Our target was a SMODS and SLOG-associating 2TM effector domain-containing protein from Leifsonia, possibly just one domain of it. Here is its sequence: MEMDYPGMLTTVIGSTFAASVGAYLSARFGSRQRERAEANELRRSTANLLIERLADLKALLRSAEHTRDVSVWRATIEATYDAFDDARHRLPPRLRHVKRSLRYAIGEATALSFVDHWRSGDDDSDGMADYNYRWTTYAIDFVDVVTDSIRRWRDSDARVADKVKVPDFDAWLRETERYVPGGSATDRK

We began with this 89-residue minibinder: MRRRRNALFDLNNPELSDEEILENVDFIVELLIELVKMRKDDVEELENDEDAEDEEVKREIRLYKRFLRKAKKVFKILAKIVERIERRR

Folding the sequences together gives this model.
Amino acid sequence: MEMDYPGMLTTVIGSTFAASVGAYLSARFGSRQRERAEANELRRSTANLLIERLADLKALLRSAEHTRDVSVWRATIEATYDAFDDARHRLPPRLRHVKRSLRYAIGEATALSFVDHWRSGDDDSDGMADYNYRWTTYAIDFVDVVTDSIRRWRDSDARVADKVKVPDFDAWLRETERYVPGGSATDRK
Amino acid sequence: MRRRRNALFDLNNPELSDEEILENVDFIVELLIELVKMRKDDVEELENDEDAEDEEVKREIRLYKRFLRKAKKVFKILAKIVERIERRR
């Protein structure tokens, strides 16, 4: 079959127009996909940094017996808090408390864990050791709970990622039946 | 040694010398001071945050005061430990 020159030009012009429309729609579609990919990548990179900082904090809590240097403790804790501060506006609303919750867990677990055992009797040695390990375990477990929540946020679809939540430390202790308010009647307040 | 001897808060560990106990006390004191400073700074930031809810601010102040009470008890306990060690010298 033979095409004449006017028919060939009409076909070429029509194909060029369809190709241009297709290229335009492809570019517009690709731009929107690129914006979504960039937002998801920012969320994933933010989450991965937070997970890394939480892993460093957990390692400090598990192996702190070799480190008397307060500068190492301060740097590790501050790097974790700074990462959450920097990420604050990107975090789901139900995760914005995590810095404060970690602060409570660390304070109760690592620096103050032996107070109640010390004051409970004349022989402070046995109470101090048992109390210290229990609160340290709670802090480590809570860091894991937070880490899992950050992983869920990282891995969630963008539309549901904002619904990810974690209880604060006090609520978590109650929900898991670890909470011992005050220990005795004189300590409940 | 198989025991976890390097738990910095285990002041009753019989493997620690008096000098090691005092070093751990110094560490605990310095760490608590830093933790108090961090919480004080966070409370001050919250008090200055115009968007913070009054109930949130009040709760944070209450929790900070609770932490301070515990820290003061720890300092008193540590002071007693130091006195006992100094009497043995």

The site was mostly helical. It offered the target's hydrophobic Trp73, Leu112 and Phe114, its basic Lys99, Arg100 and Arg103, and a loop from Ala64 to Asp69. The binder met it with an N-terminal loop and two helices. All the structures and binding changes here were computed, and none was measured. Each variant was compared with the parent, the best design up to that point.

Introduced into the binder, R4K+F67M+K70M gave a predicted affinity that was badly compromised. In the parent's second helix, Phe67 and Lys70 had rested on the target's Leu112, and Lys70 had paired with its Glu108. Losing a ring and a charge may have mattered, but the variant could not be placed reliably, so its contacts were unknown.

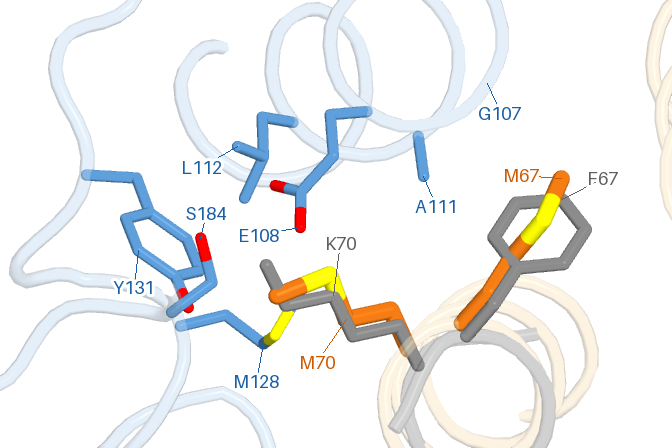
K70M and F67M near the target's Glu108 and Leu112, with old side chains gray, new ones orange and target residues blue. Each close-up shows one of several predicted models, with close polar atoms joined by dashes; only those that persist from model to model count as bonds in the text.

The predicted affinity conferred by F27M+L31Q trailed that of the parent. Both positions, in the first helix, had covered the target's Trp73. Met27 still did, but lost the target's Arg68, while polar Gln31 moved to its Thr110. The binder shifted, and its Glu23 and Asn24 also let go of Arg68.

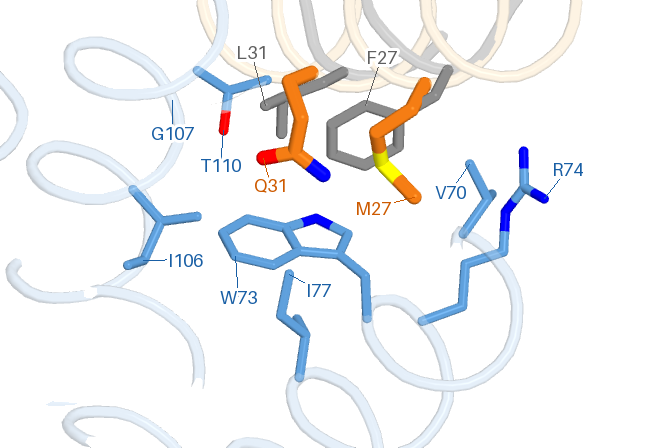
F27M and L31Q near the target's Val70, Trp73 and Thr110, with the old binder laid onto the new pose.

N12S+E55P+L63E+V74A strengthened predicted binding, and this became the parent. Leu63 had made no steady contact, whereas Glu63 lay against the target's Arg100, a plausible home for an acid. The binder's Ser12 only grazed the target, Pro55 stayed clear, and Ala74 gave up valine's packing on the target's Leu112 and Phe114. No single substitution could take the credit.

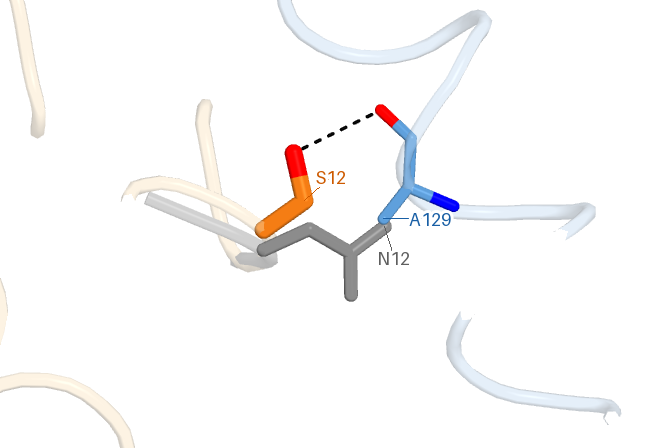
N12S beside the target's Ala129, with the old binder laid onto the new pose.

For R5W+F67D+A71G+K73M, the prediction was a large setback. The binder's Trp5 found new packing and Met73 kept the target's Val115, but Asp67 traded hydrophobic contact with the target's Leu112 for a salt bridge to its Arg103. The binder's Glu60 and Lys70 lost their salt bridges, and Gly71 may have loosened the helix.

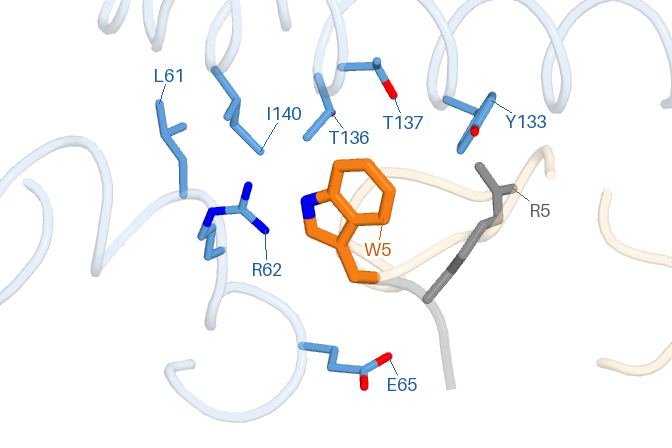
R5W among the target's Arg62, Thr137 and Ile140.

Next came R39V+R66K. The computed verdict was a gain, and both were carried forward. Arg39, in the first helix, had pressed a positive charge against the target's Arg103. Valine kept the packing without the repulsion, a likely benefit. The binder's Lys66 merely brushed the target's Tyr104, while its Glu60 switched salt bridges from the target's Arg103 to Arg100.

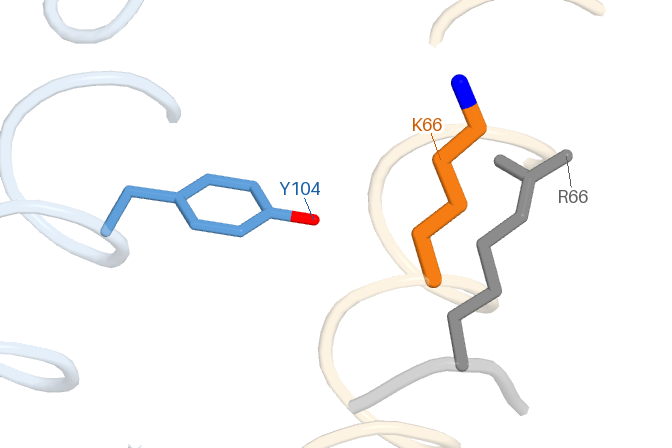
R66K beside the target's Tyr104.

With A7N+E45K+E60D introduced, predicted affinity improved, giving us a new parent. Ala7's backbone had hydrogen-bonded to the target's Glu65; Asn7 bonded to its Thr136 instead, and neighboring Leu8 gained a backbone-to-backbone bond with the target's Ala64. I would infer a better seated N-terminal loop. The binder's shorter Asp60 kept the bridge to Arg100, and Lys45 made no steady contact.

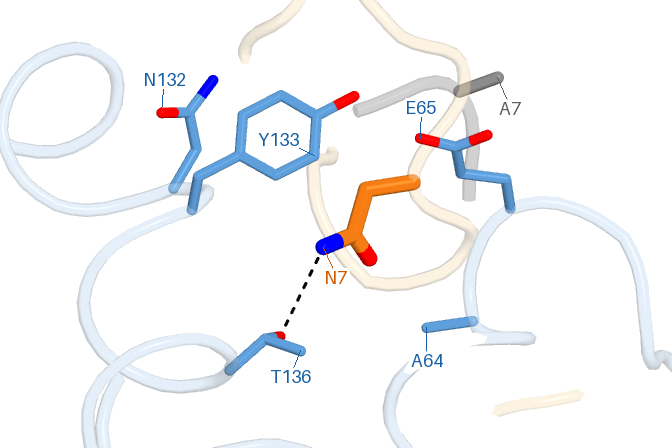
A7N near the target's Ala64, Glu65 and Thr136.

The modelled affinity of L11F+D51L+D60W fell short of the parent's. Phe11 packed on the target's Phe114 just as leucine had. But removing the binder's two acids broke salt bridges to the target's Arg88 and Arg100, and Trp60's packing on Arg88 apparently did not compensate. The loop bonds from the binder's Asn7 and Leu8 went too.

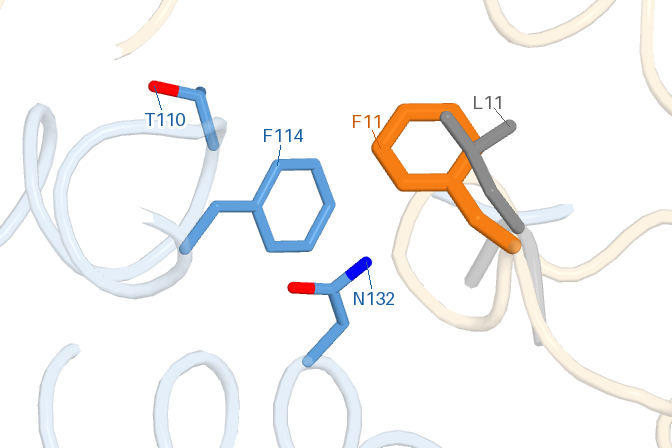
L11F near the target's Thr110, Phe114 and Asn132.

L8I+V39A+R84K left predicted binding about unchanged, so the parent stayed. Ile8 touched less of the target's loop but preserved the backbone bond to Ala64. Ala39 still packed on the target's Arg103, suggesting that a small neutral side chain sufficed, and Lys84 reached the backbone of the target's Asp126.

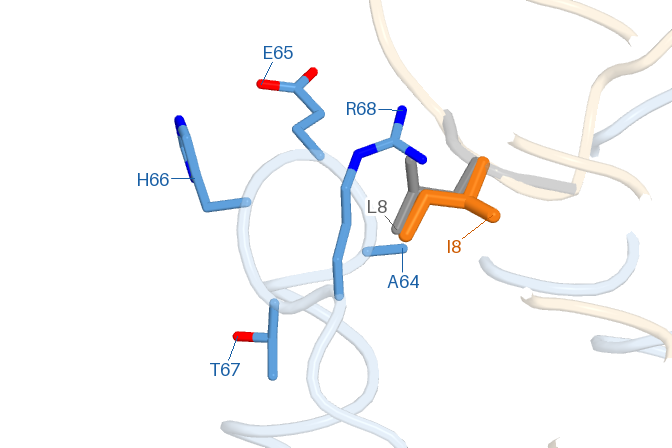
L8I along the target's loop from Ala64 to Arg68.

In summary, F9Y+E30M+V39F was predicted to be a major setback. The binder's Phe9 had nestled against the target's Ala64, Trp73 and Thr110. Tyrosine, with its added hydroxyl, left Ala64 and Trp73, and the neighboring loop bonds disappeared. Met30 and Phe39 kept their partners, the target's Val70 and Arg103, though Phe39's bulk may also have cost something.

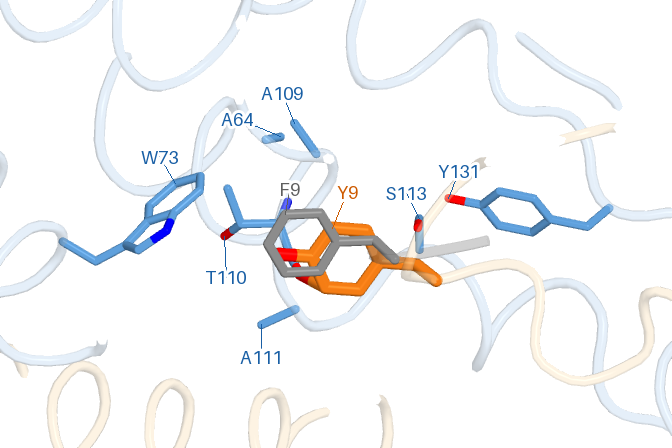
F9Y near the target's Ala64, Trp73, Thr110 and Ala111.

On R5H+L8Q+F9I, the computed verdict was a loss. His5 gave up arginine's salt bridge with the target's Glu65. Gln8 made hydrogen bonds along the target's loop, but Ile9 slipped off its Ala64 and Trp73 toward Asn132. The new polar contacts seemingly could not replace what was lost.

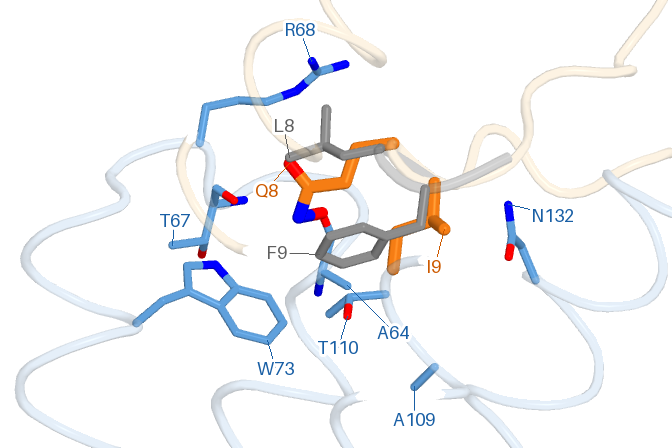
L8Q and F9I near the target's Ala64, Arg68, Trp73 and Asn132.

Placed in the parent, D10L+L32Y sharply compromised predicted affinity. Binder position 10 hardly met the target either way. Leu32 had packed on the target's Ala111, whereas the larger tyrosine hydrogen-bonded to its Gly107, Thr110 and Leu112. The pose shifted and the Asn7 and Leu8 bonds broke, perhaps to make room for the ring.

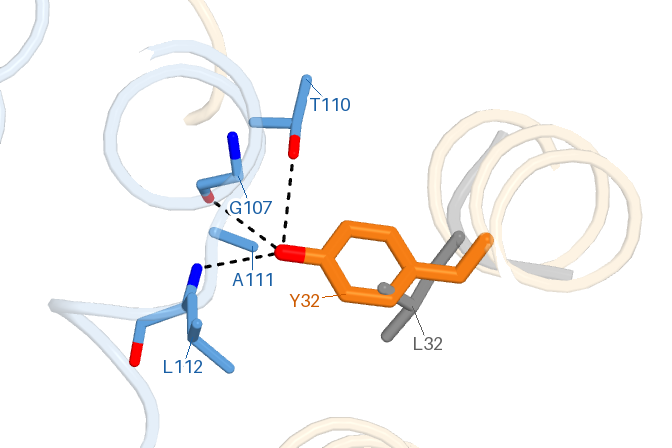
L32Y among the target's Gly107, Thr110, Ala111 and Leu112.

The affinity expected from L8F+F9R+L31T+K80Y lagged far behind the parent's. Phe8 reached the target's Trp73 but lost the backbone bond to its Ala64, and Arg9 turned to the target's Ala109, Asn132 and Thr136. The smaller Thr31 left Trp73 as well. Tyr80's new packing on the target's Trp118 did not rescue the combination.

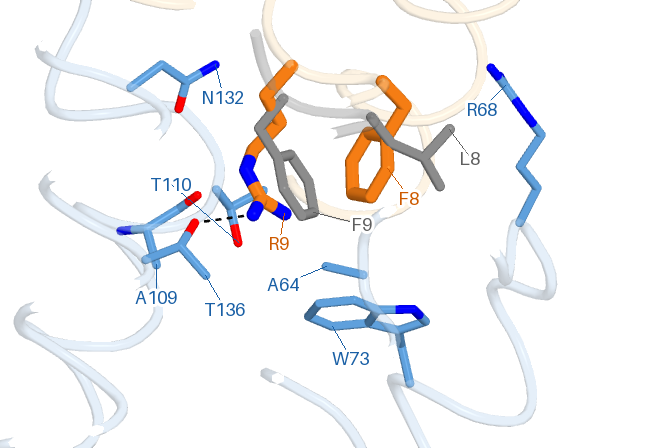
F9R and L8F near the target's Ala64, Trp73, Ala109 and Asn132.

F9H+K70I weakened modelled binding. His9 packed only on the target's Asn132, so even this ring did not stand in for phenylalanine. Ile70 stayed on the target's Leu112 but, being uncharged, could not keep lysine's salt bridges to its Glu108 and Asp116.

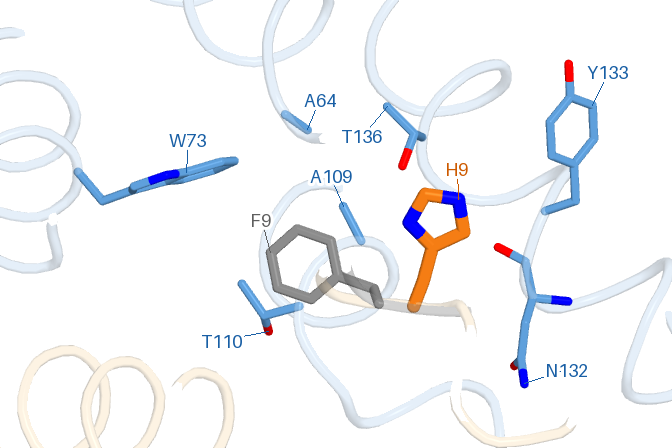
F9H near the target's Ala64, Trp73 and Asn132.

For D10A+E63M+R84Y, the predicted outcome was a setback. Binder positions 10 and 84 went from glancing contacts to no steady ones. Met63 kept glutamate's contacts with the target's Arg100 and Tyr104, but brought no negative charge to this basic patch. The distant Asn7 and Leu8 bonds also vanished, which these local changes did not explain.

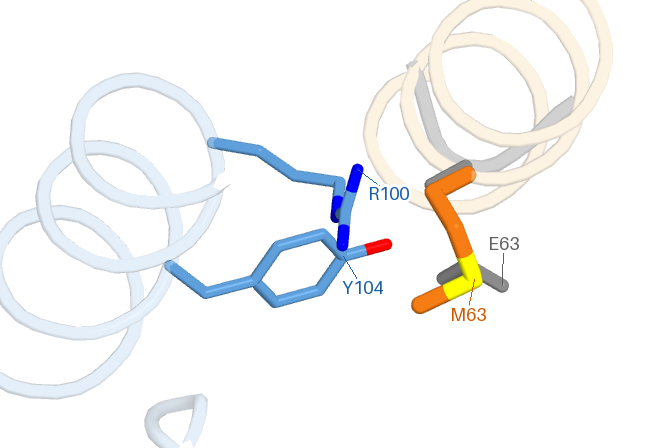
E63M beside the target's Arg100 and Tyr104.

We then came to E34R+Y64H, and the computed verdict was a heavy loss. Arg34 put a positive charge against the target's Arg74, where glutamate had packed, probably causing repulsion. In the second helix, His64 retained tyrosine's hydrogen bond to the target's Arg103 but no longer covered its Arg100.

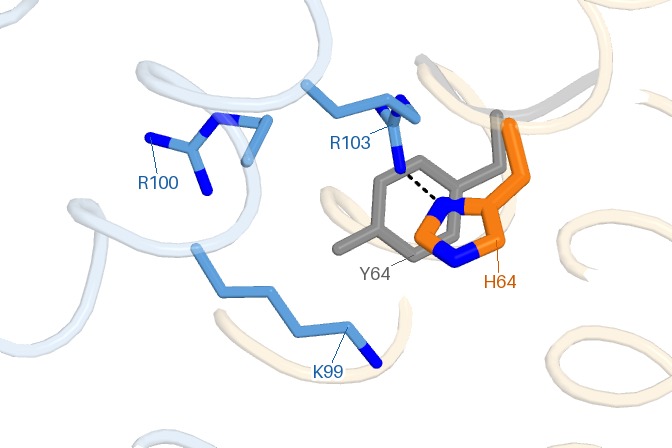
Y64H near the target's Lys99, Arg100 and Arg103.

Introduced together, R4K+N7L+E63S+Y64R left predicted affinity severely compromised. Lys4 remained peripheral, and Leu7 could not keep asparagine's bond to the target's Thr136. Ser63 added a hydrogen bond to the target's Tyr104 but removed an acid, while Arg64 crowded the target's Lys99 and Arg103 with like charge, a likely penalty.

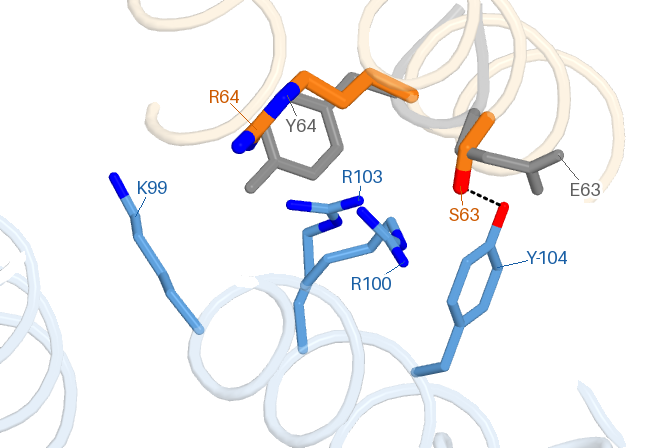
Y64R and E63S near the target's Lys99, Arg100, Arg103 and Tyr104.

The best design therefore combined N12S+E55P+L63E+V74A, R39V+R66K and A7N+E45K+E60D. It was predicted to bind far better than the start, with a confidently modelled interface. Here is its sequence: MRRRRNNLFDLSNPELSDEEILENVDFIVELLIELVKMVKDDVEKLENDEDAEDPEVKRDIREYKKFLRKAKKAFKILAKIVERIERRR

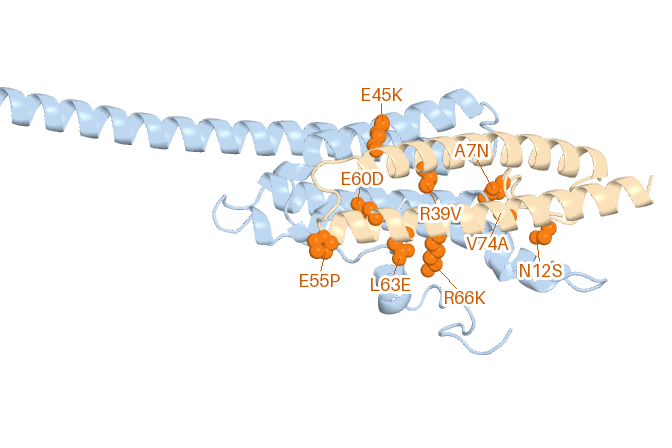
The final complex, with the target pale blue, the binder pale orange and side chains that differ from the start as orange spheres.

So what did this target want? Substitutions always came in groups, so these are inferences. In the binder's N-terminal loop, the predictions favored Asn7 bonding to the target's Thr136, leucine or isoleucine at 8 with its backbone bonded to the target's Ala64, and Phe9 against the target's Trp73. Every variant replacing Phe9 fared worse.

Along the helices, they favored keeping the binder's hydrophobic Phe27 and Leu31 on the target's Trp73, Leu32 on its Ala111, and Phe67 on its Leu112, with Lys70 pairing with the target's Glu108 and Asp116. Facing the target's arginines, they favored acids at binder positions 34, 51, 60 and 63, tyrosine at 64, and a small neutral residue at 39.

What they disfavored was arginine at binder positions 34, 39 or 64, bulky rings at 32, 39 or 60, and new hydrogen bonds bought by giving up the packing around the target's Trp73.